Q: The target is H/ACA ribonucleoprotein complex subunit 2 from Nosematidae, and the binder is a 94-residue minibinder.

Target: MEDGKYTPVGQEKNKKILEFITQMSKSKNVRKGVNETTKCINKGTAKLVVIAVDSEPQEITYSLPILCEDKGVPFIHIKSKIALGKSCFVERPVIACCINVLKDKEGLRIEDRIREIIN

Starting design: EDRFTKFLKAFRKKYRKILRRLSGLRAMMVRTIFALYARYQRAKQNLNNDDNDNPDDRRRARRLERLIRRLLRRLLRRGDRELRRLYREFFGDD

Structure prediction before any mutation:
Amino acid sequence: MEDGKYTPVGQEKNKKILEFITQMSKSKNVRKGVNETTKCINKGTAKLVVIAVDSEPQEITYSLPILCEDKGVPFIHIKSKIALGKSCFVERPVIACCINVLKDKEGLRIEDRIREIIN
Amino acid sequence: EDRFTKFLKAFRKKYRKILRRLSGLRAMMVRTIFALYARYQRAKQNLNNDDNDNPDDRRRARRLERLIRRLLRRLLRRGDRELRRLYREFFGDD
């Protein structure tokens, strides 16, 4: 879709990405929120950006694909901000989050897993 | 320099101070506009500085303008008084 509209991944991939975010949240590799995600992209520490398509208004996420394209950061759209919030272990919706690099060795392994999930 | 670009410069100048007092969704929308504005200005500068017109920069500037206009319309519909006044100043009845 043009002009900031994006189609979420299919149901199977949506589930895999949410499970991956849950694992990354347990190891404290996730920064959540549009503002925090933007900071990580700009600093160069974001390794994957996950965006929920059901934000209201949807336009508050429109900068993220632009920033990701500029910085070479992979991004993916998923269906539900509520489900993303659950994967981030918060009791509120999460509109966007990013995988952040914490250690050199773990960071390289995480990047490999990201490549596998994105295909 | 066109009227929309002049408007965006005024918007940035005014809302840079207001942003600290904003919260919730309005603050998020203004921050999104600011992030897009920075990219928009860079794309416009690239077009002005190159002898060889870059179609990618032209497409990017148009895409960014459309996204910014959508966000501005959403802010106007939410009743943002500061934005309504500024919009009237640049695009009001002639």

How does the binder sit?

A: It uses its second and third helices. On helix 2, L25, M28, M29, T32 and L36 cover target P57, I60 and S63, while R39 reaches target L67 and D70. On helix 3, L64, L67 and L71 meet target I66, Y62 and E59, surrounded by arginines that pair with the target's acidic residues. All structures and changes in binding described here come from computation, not measurement.

Q: What happens with T32->S, R63->H, L67->D and R74->I in the binder?

A: The variant comes out behind in the prediction, and its pose shifts. S32 keeps the hydrogen bond to the backbone of target I60, but H63 and I74 lose the arginines' salt bridges to target E69, E56 and E59. D67 also puts a negative charge beside target E59, a likely source of repulsion.

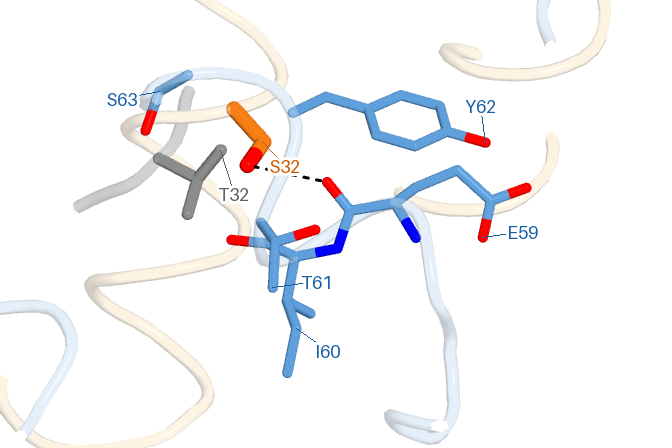
T32->S near target E59, I60 and S63, with the old side chain gray, the new one orange and target residues blue. Throughout, dashed lines are the polar contacts of just the one model drawn; the text goes by what most predictions agree on, which may be fewer bonds.

Q: And R31->Y, R66->N and R70->K?

A: These are expected to reduce affinity. Y31 only grazes the target, as R31 did. N66 gives up the salt bridge to target D3, and K70, though still positive and against target Y62, loses the one to E59. The lost charge pairs may explain the result.

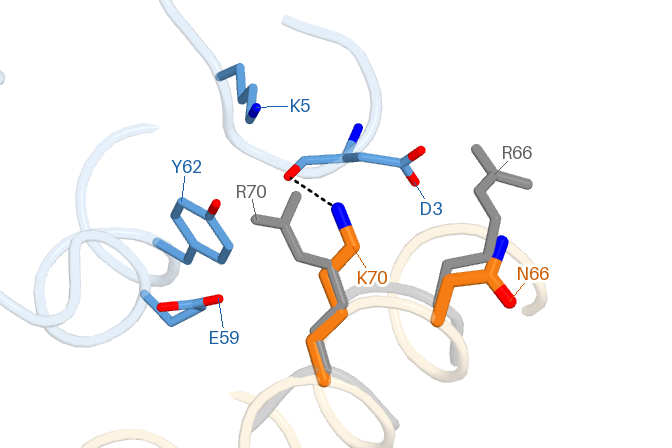
R70->K and R66->N near target D3, E59 and Y62.

Q: What about L64->M, R70->F and R74->I?

A: This is expected to be a much weaker binder, with no reliable placement on the target. L64 originally touches target I66, and both arginines pair with target E59. Removing both partners of that acid may be costly, but the new contacts are unknown.

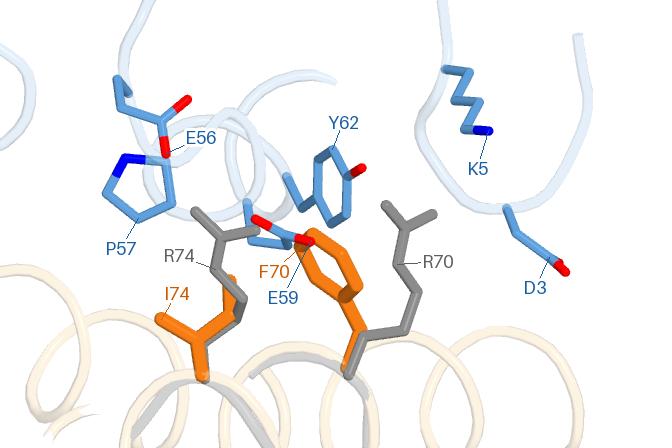
R70->F and R74->I, laid onto the earlier design's pose, near target E56, E59 and Y62.

Q: How do L36->M, R60->E, L67->V and R70->H fare?

A: They are predicted to be very harmful, and the pose is uncertain. The original residues span target S63, D70, Y62 and E59. E60 would put an acid where R60 pairs with target D70, a plausible problem, though no change is tested alone.

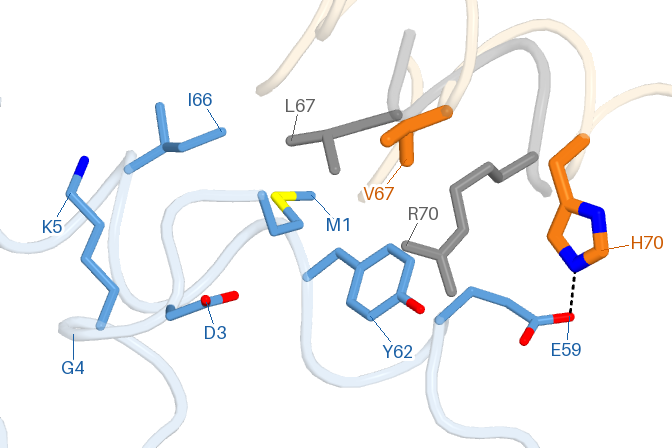
R70->H and L67->V near target D3, E59, Y62 and I66.

Q: Suppose the changes are R39->Q, R42->F and R66->K?

A: The variant falls far behind in the prediction and finds no dependable pose. Neutral Q39 cannot keep the salt bridge to target D70, and K66 shortens the side chain that reaches target D3. R42 has no stable contact to lose. Which change matters most is unclear.

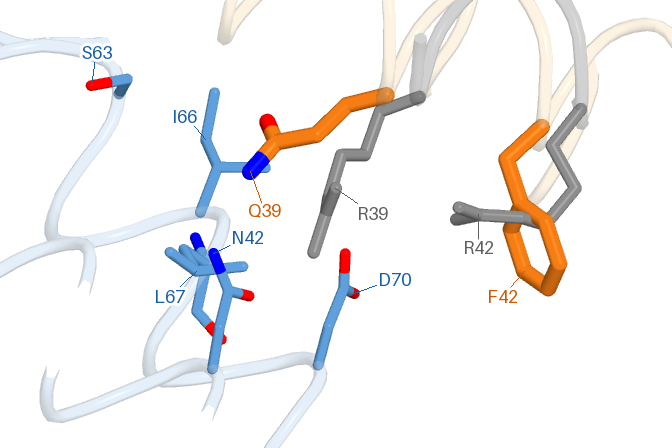
R39->Q and R42->F near target N42, L67 and D70.

Q: What does M28->Q do alone?

A: It is predicted to be harmless, with no clear gain. Glutamine still lies against target I60 and also touches V34, so this position seems to accept a polar side chain of similar length. The starting design remains the running best.

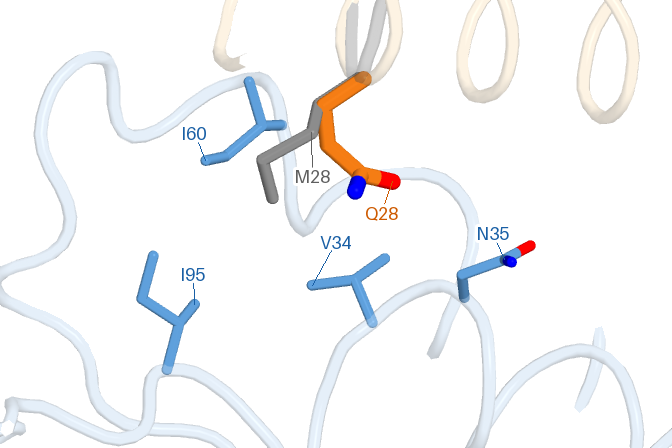
M28->Q near target V34 and I60.

Q: And L64->I alone?

A: That is expected to enhance affinity, and it enters the running best. Both side chains touch target I66, while binder R60 gains a salt bridge to target E69. Isoleucine branches closer to the backbone and may fit the hydrophobic neighbor better.

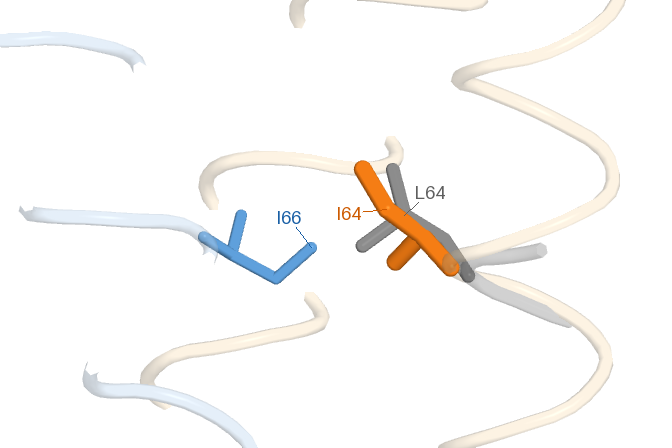
L64->I beside target I66.

Q: What comes of adding L36->I and D94->Q?

A: The pair comes out ahead in the prediction, and both are carried forward. I36 stays against target S63 but loses leucine's contact with I66, and the R60 bridge to target E69 disappears. Position 94 makes no lasting contact in either form. The contacts do not explain this gain.

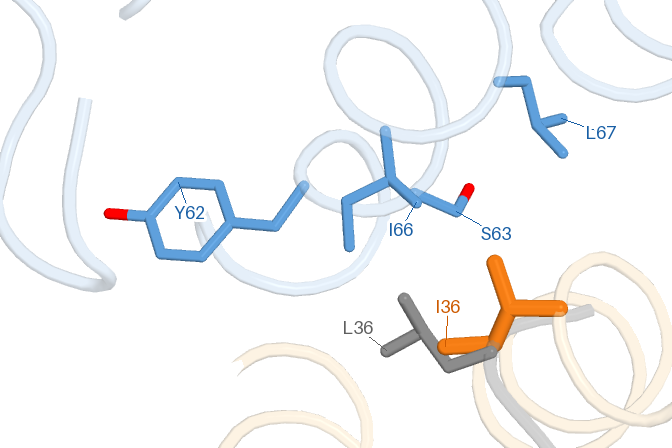
L36->I near target S63, I66 and L67.

Q: How about L25->T, R66->Y and L71->F?

A: They are expected to reduce affinity sharply, leaving no trustworthy pose. In the running best, L25 touches target P57, R66 pairs with target E2 and D3, and L71 meets target E59. Lost charge pairing or added aromatic bulk could be responsible.

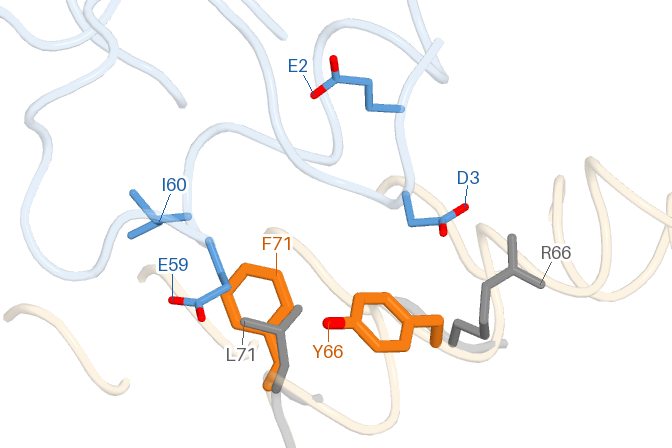
R66->Y and L71->F near target E2, D3 and E59.

Q: What if R63->E is the only change?

A: It is predicted to be harmful. R63 hydrogen-bonds to the backbone of target M1, lies against I66 and pairs with E69. Glutamate trades these for a salt bridge to target K5, and binder R66 loses its bridge to target D3. A long, positive side chain apparently suits this spot better.

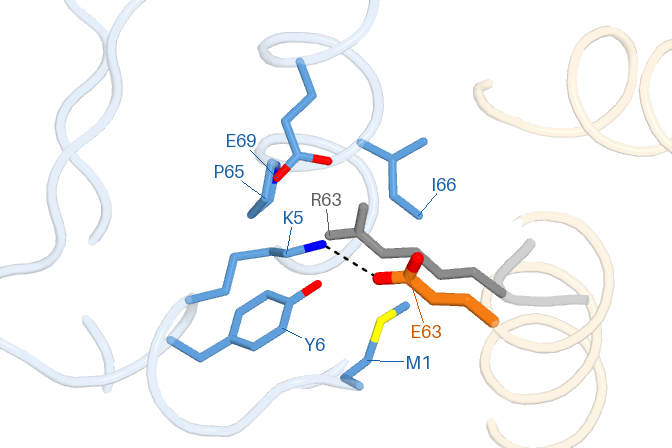
R63->E near target M1, K5, I66 and E69.

Q: And R39->K, I64->V and R70->N?

A: The result is expected to be a far weaker binder. K39 keeps the salt bridge to target D70 but loses contact with N42 and L67. The smaller V64 hardly reaches target I66, and N70 loses the bridge to target E59. Shortening all three side chains probably loosens the interface.

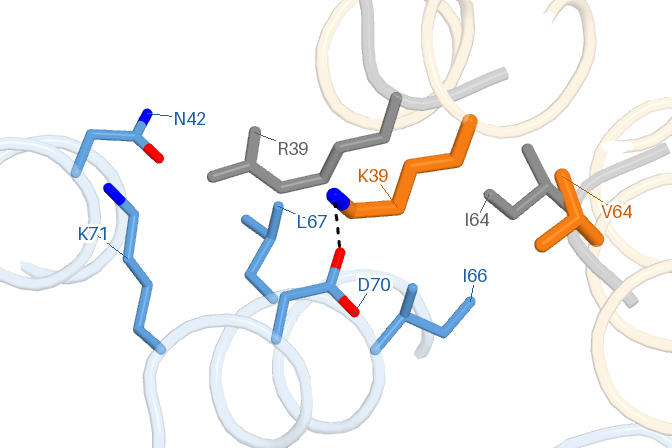
R39->K and I64->V near target N42, I66, L67 and D70.

Q: What do I36->L and I64->M do together?

A: They come out far behind in the prediction. L36 loses the contact with target S63, and both new residues only skim target I66. Since leucine at 36 works alongside I64 in an earlier running best, the flexible methionine is the likelier cause.

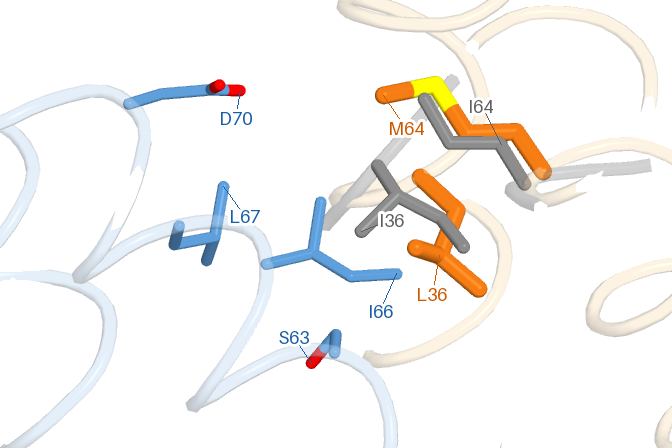
I36->L and I64->M near target S63 and I66.

Q: What about A35->S, I36->Q and R66->P?

A: This set is predicted to be very harmful. S35, like alanine, just brushes the target. Q36 hydrogen-bonds to the backbone of target S63, but binder T32 loses its bond to target I60. P66 abandons target E2 and D3, and proline probably distorts helix 3.

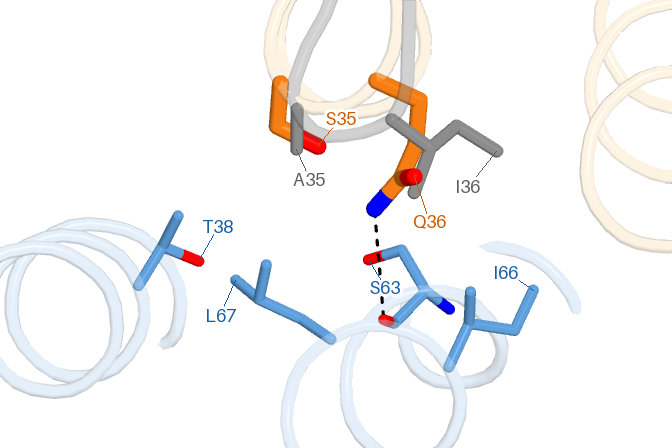
I36->Q and A35->S near target T38, S63 and L67.

Q: How do L25->H and T32->L turn out?

A: They are expected to reduce affinity greatly, and no convincing pose emerges. H25 replaces a hydrophobic contact with target P57. L32 is bulkier than threonine and lacks a hydroxyl for bonding to the backbone of target I60, which may be the larger loss.

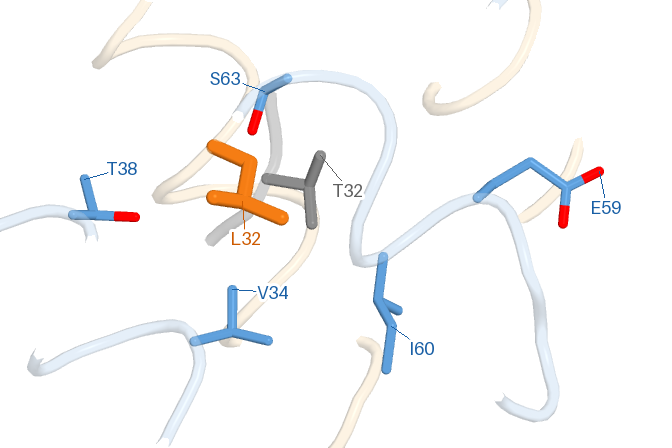
T32->L near target E59, I60 and S63.

Q: And L25->M with R63->L?

A: The prediction puts this variant far behind. M25 keeps target P57 and adds I60, whereas L63 loses arginine's contacts with target M1, I66 and E69. That points to position 63, in line with the earlier replacements there.

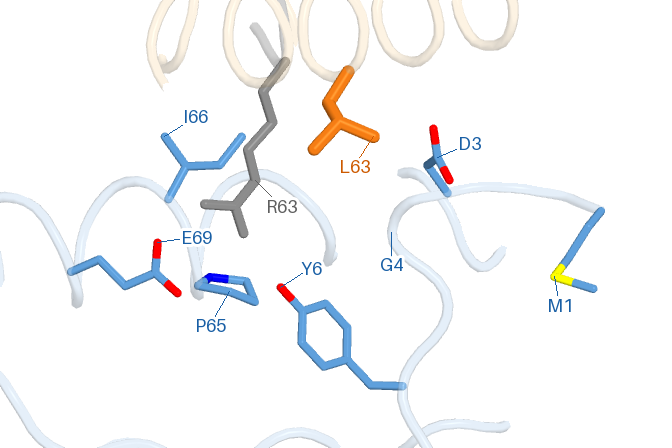
R63->L near target M1, I66 and E69.

Q: What happens with A35->S and L71->I?

A: They are predicted to be helpful, and both join the running best. Serine now hydrogen-bonds to target S63, which alanine only brushes, while I71 draws back from target E59. The new bond is a plausible reason, and suggests that the earlier loss involving S35 comes from its companion changes.

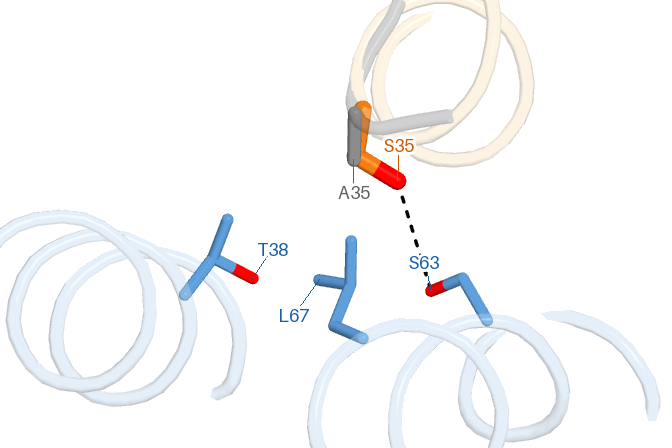
A35->S near target T38, S63 and L67.

Q: What about L25->T, M28->Q and R39->I?

A: This is expected to be a stronger binder, and it becomes the running best. T25 and Q28 maintain the contacts with target P57 and I60. I39 stays against target L67 and D70, and removes a positive charge near target K71. Binder R42 takes over the salt bridge to D70. Hydrophobic packing with the charge pair preserved next door may explain the gain.

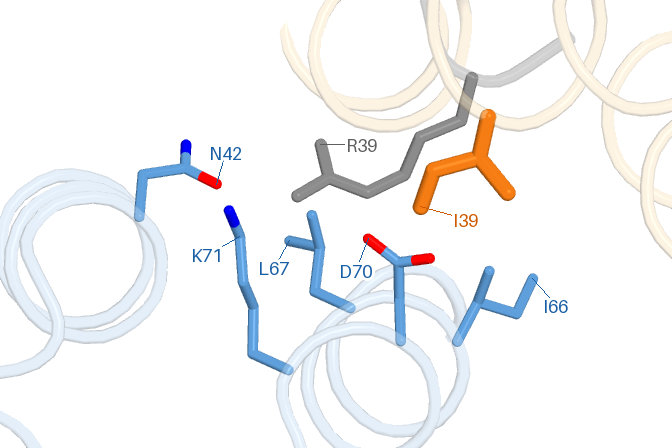
R39->I near target L67, D70 and K71.

Q: And M29->L, L67->V, R70->A and F91->L?

A: Together they are expected to enhance affinity, and all are carried forward. L29 moves from target P57 to E59 and I60. V67 touches target Y62 and I66, and A70 meets Y62, giving up the bridge to E59. Position 91 stays off the interface. Binder T32, I36 and R60 gain contacts with target S63, L67 and D70, respectively. Smaller side chains may let the helices settle closer, so the earlier losses at 70 need not mean that arginine is essential.

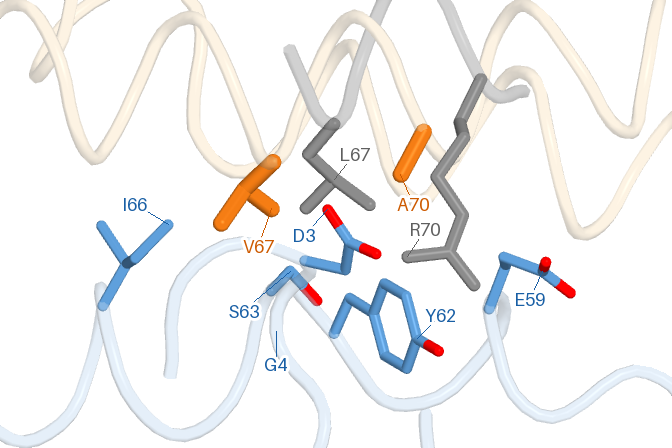
L67->V and R70->A near target E59, Y62 and I66.

Q: What do R21->E and Y37->F do?

A: They are predicted to be neutral. Neither position holds a contact with the target before or after, which fits the lack of effect. The running best is unchanged.

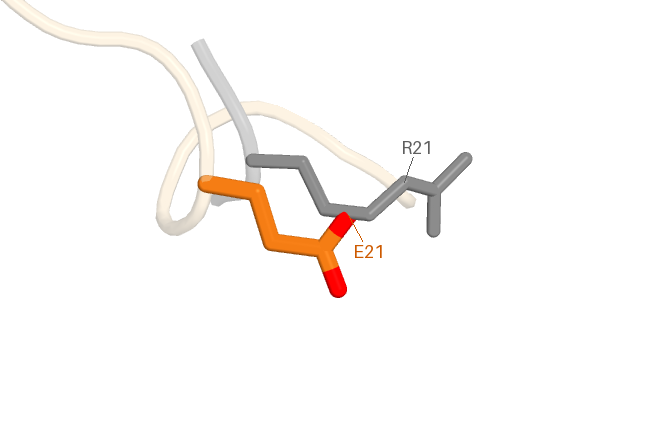
R21->E, with no target residue close enough to be drawn.

Q: Which design is best overall?

A: It is the variant that adds M29->L, L67->V, R70->A and F91->L to the earlier gains. It is expected to be a far stronger binder than the start, and its interface is modelled with confidence.

Final design: EDRFTKFLKAFRKKYRKILRRLSGTRAQLVRTIFSIYAIYQRAKQNLNNDDNDNPDDRRRARRIERVIRAILRRLLRRGDRELRRLYREFLGDQ

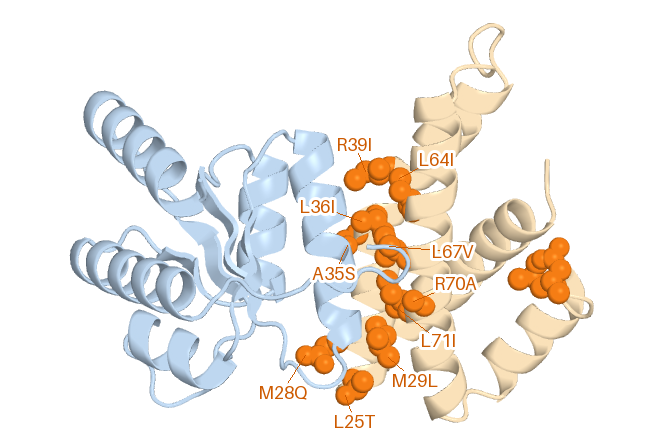
The whole final complex, with the target pale blue, the binder pale orange and side chains that differ from the start as orange spheres.

Q: What does this target want from a binder?

A: The predictions favor compact side chains over the target's helical patch from I60 to L67. Binder I36, I39, I64 and V67 gather around target I66, with V67, A70 and I71 against target Y62. Position 29 takes leucine beside target I60, while 25 and 28 tolerate polar threonine and glutamine. Small hydroxyl residues supply hydrogen bonds, from binder T32 to the backbone of target I60 and from binder S35 to target S63.

Around that patch, the predictions favor arginines facing the target's acids: R42 and R60 toward D70, R63 toward E69, and R74 toward E59.

They argue against replacing binder R63 and, less directly, against acids at 60 or 67, bulk at 32, methionine or valine at 64, and proline in helix 3. Every variant replacing R66 also falls behind, although it has no steady contact in the final model. Apart from L64->I, M28->Q and R63->E, the changes come in groups, so their individual roles remain inferences.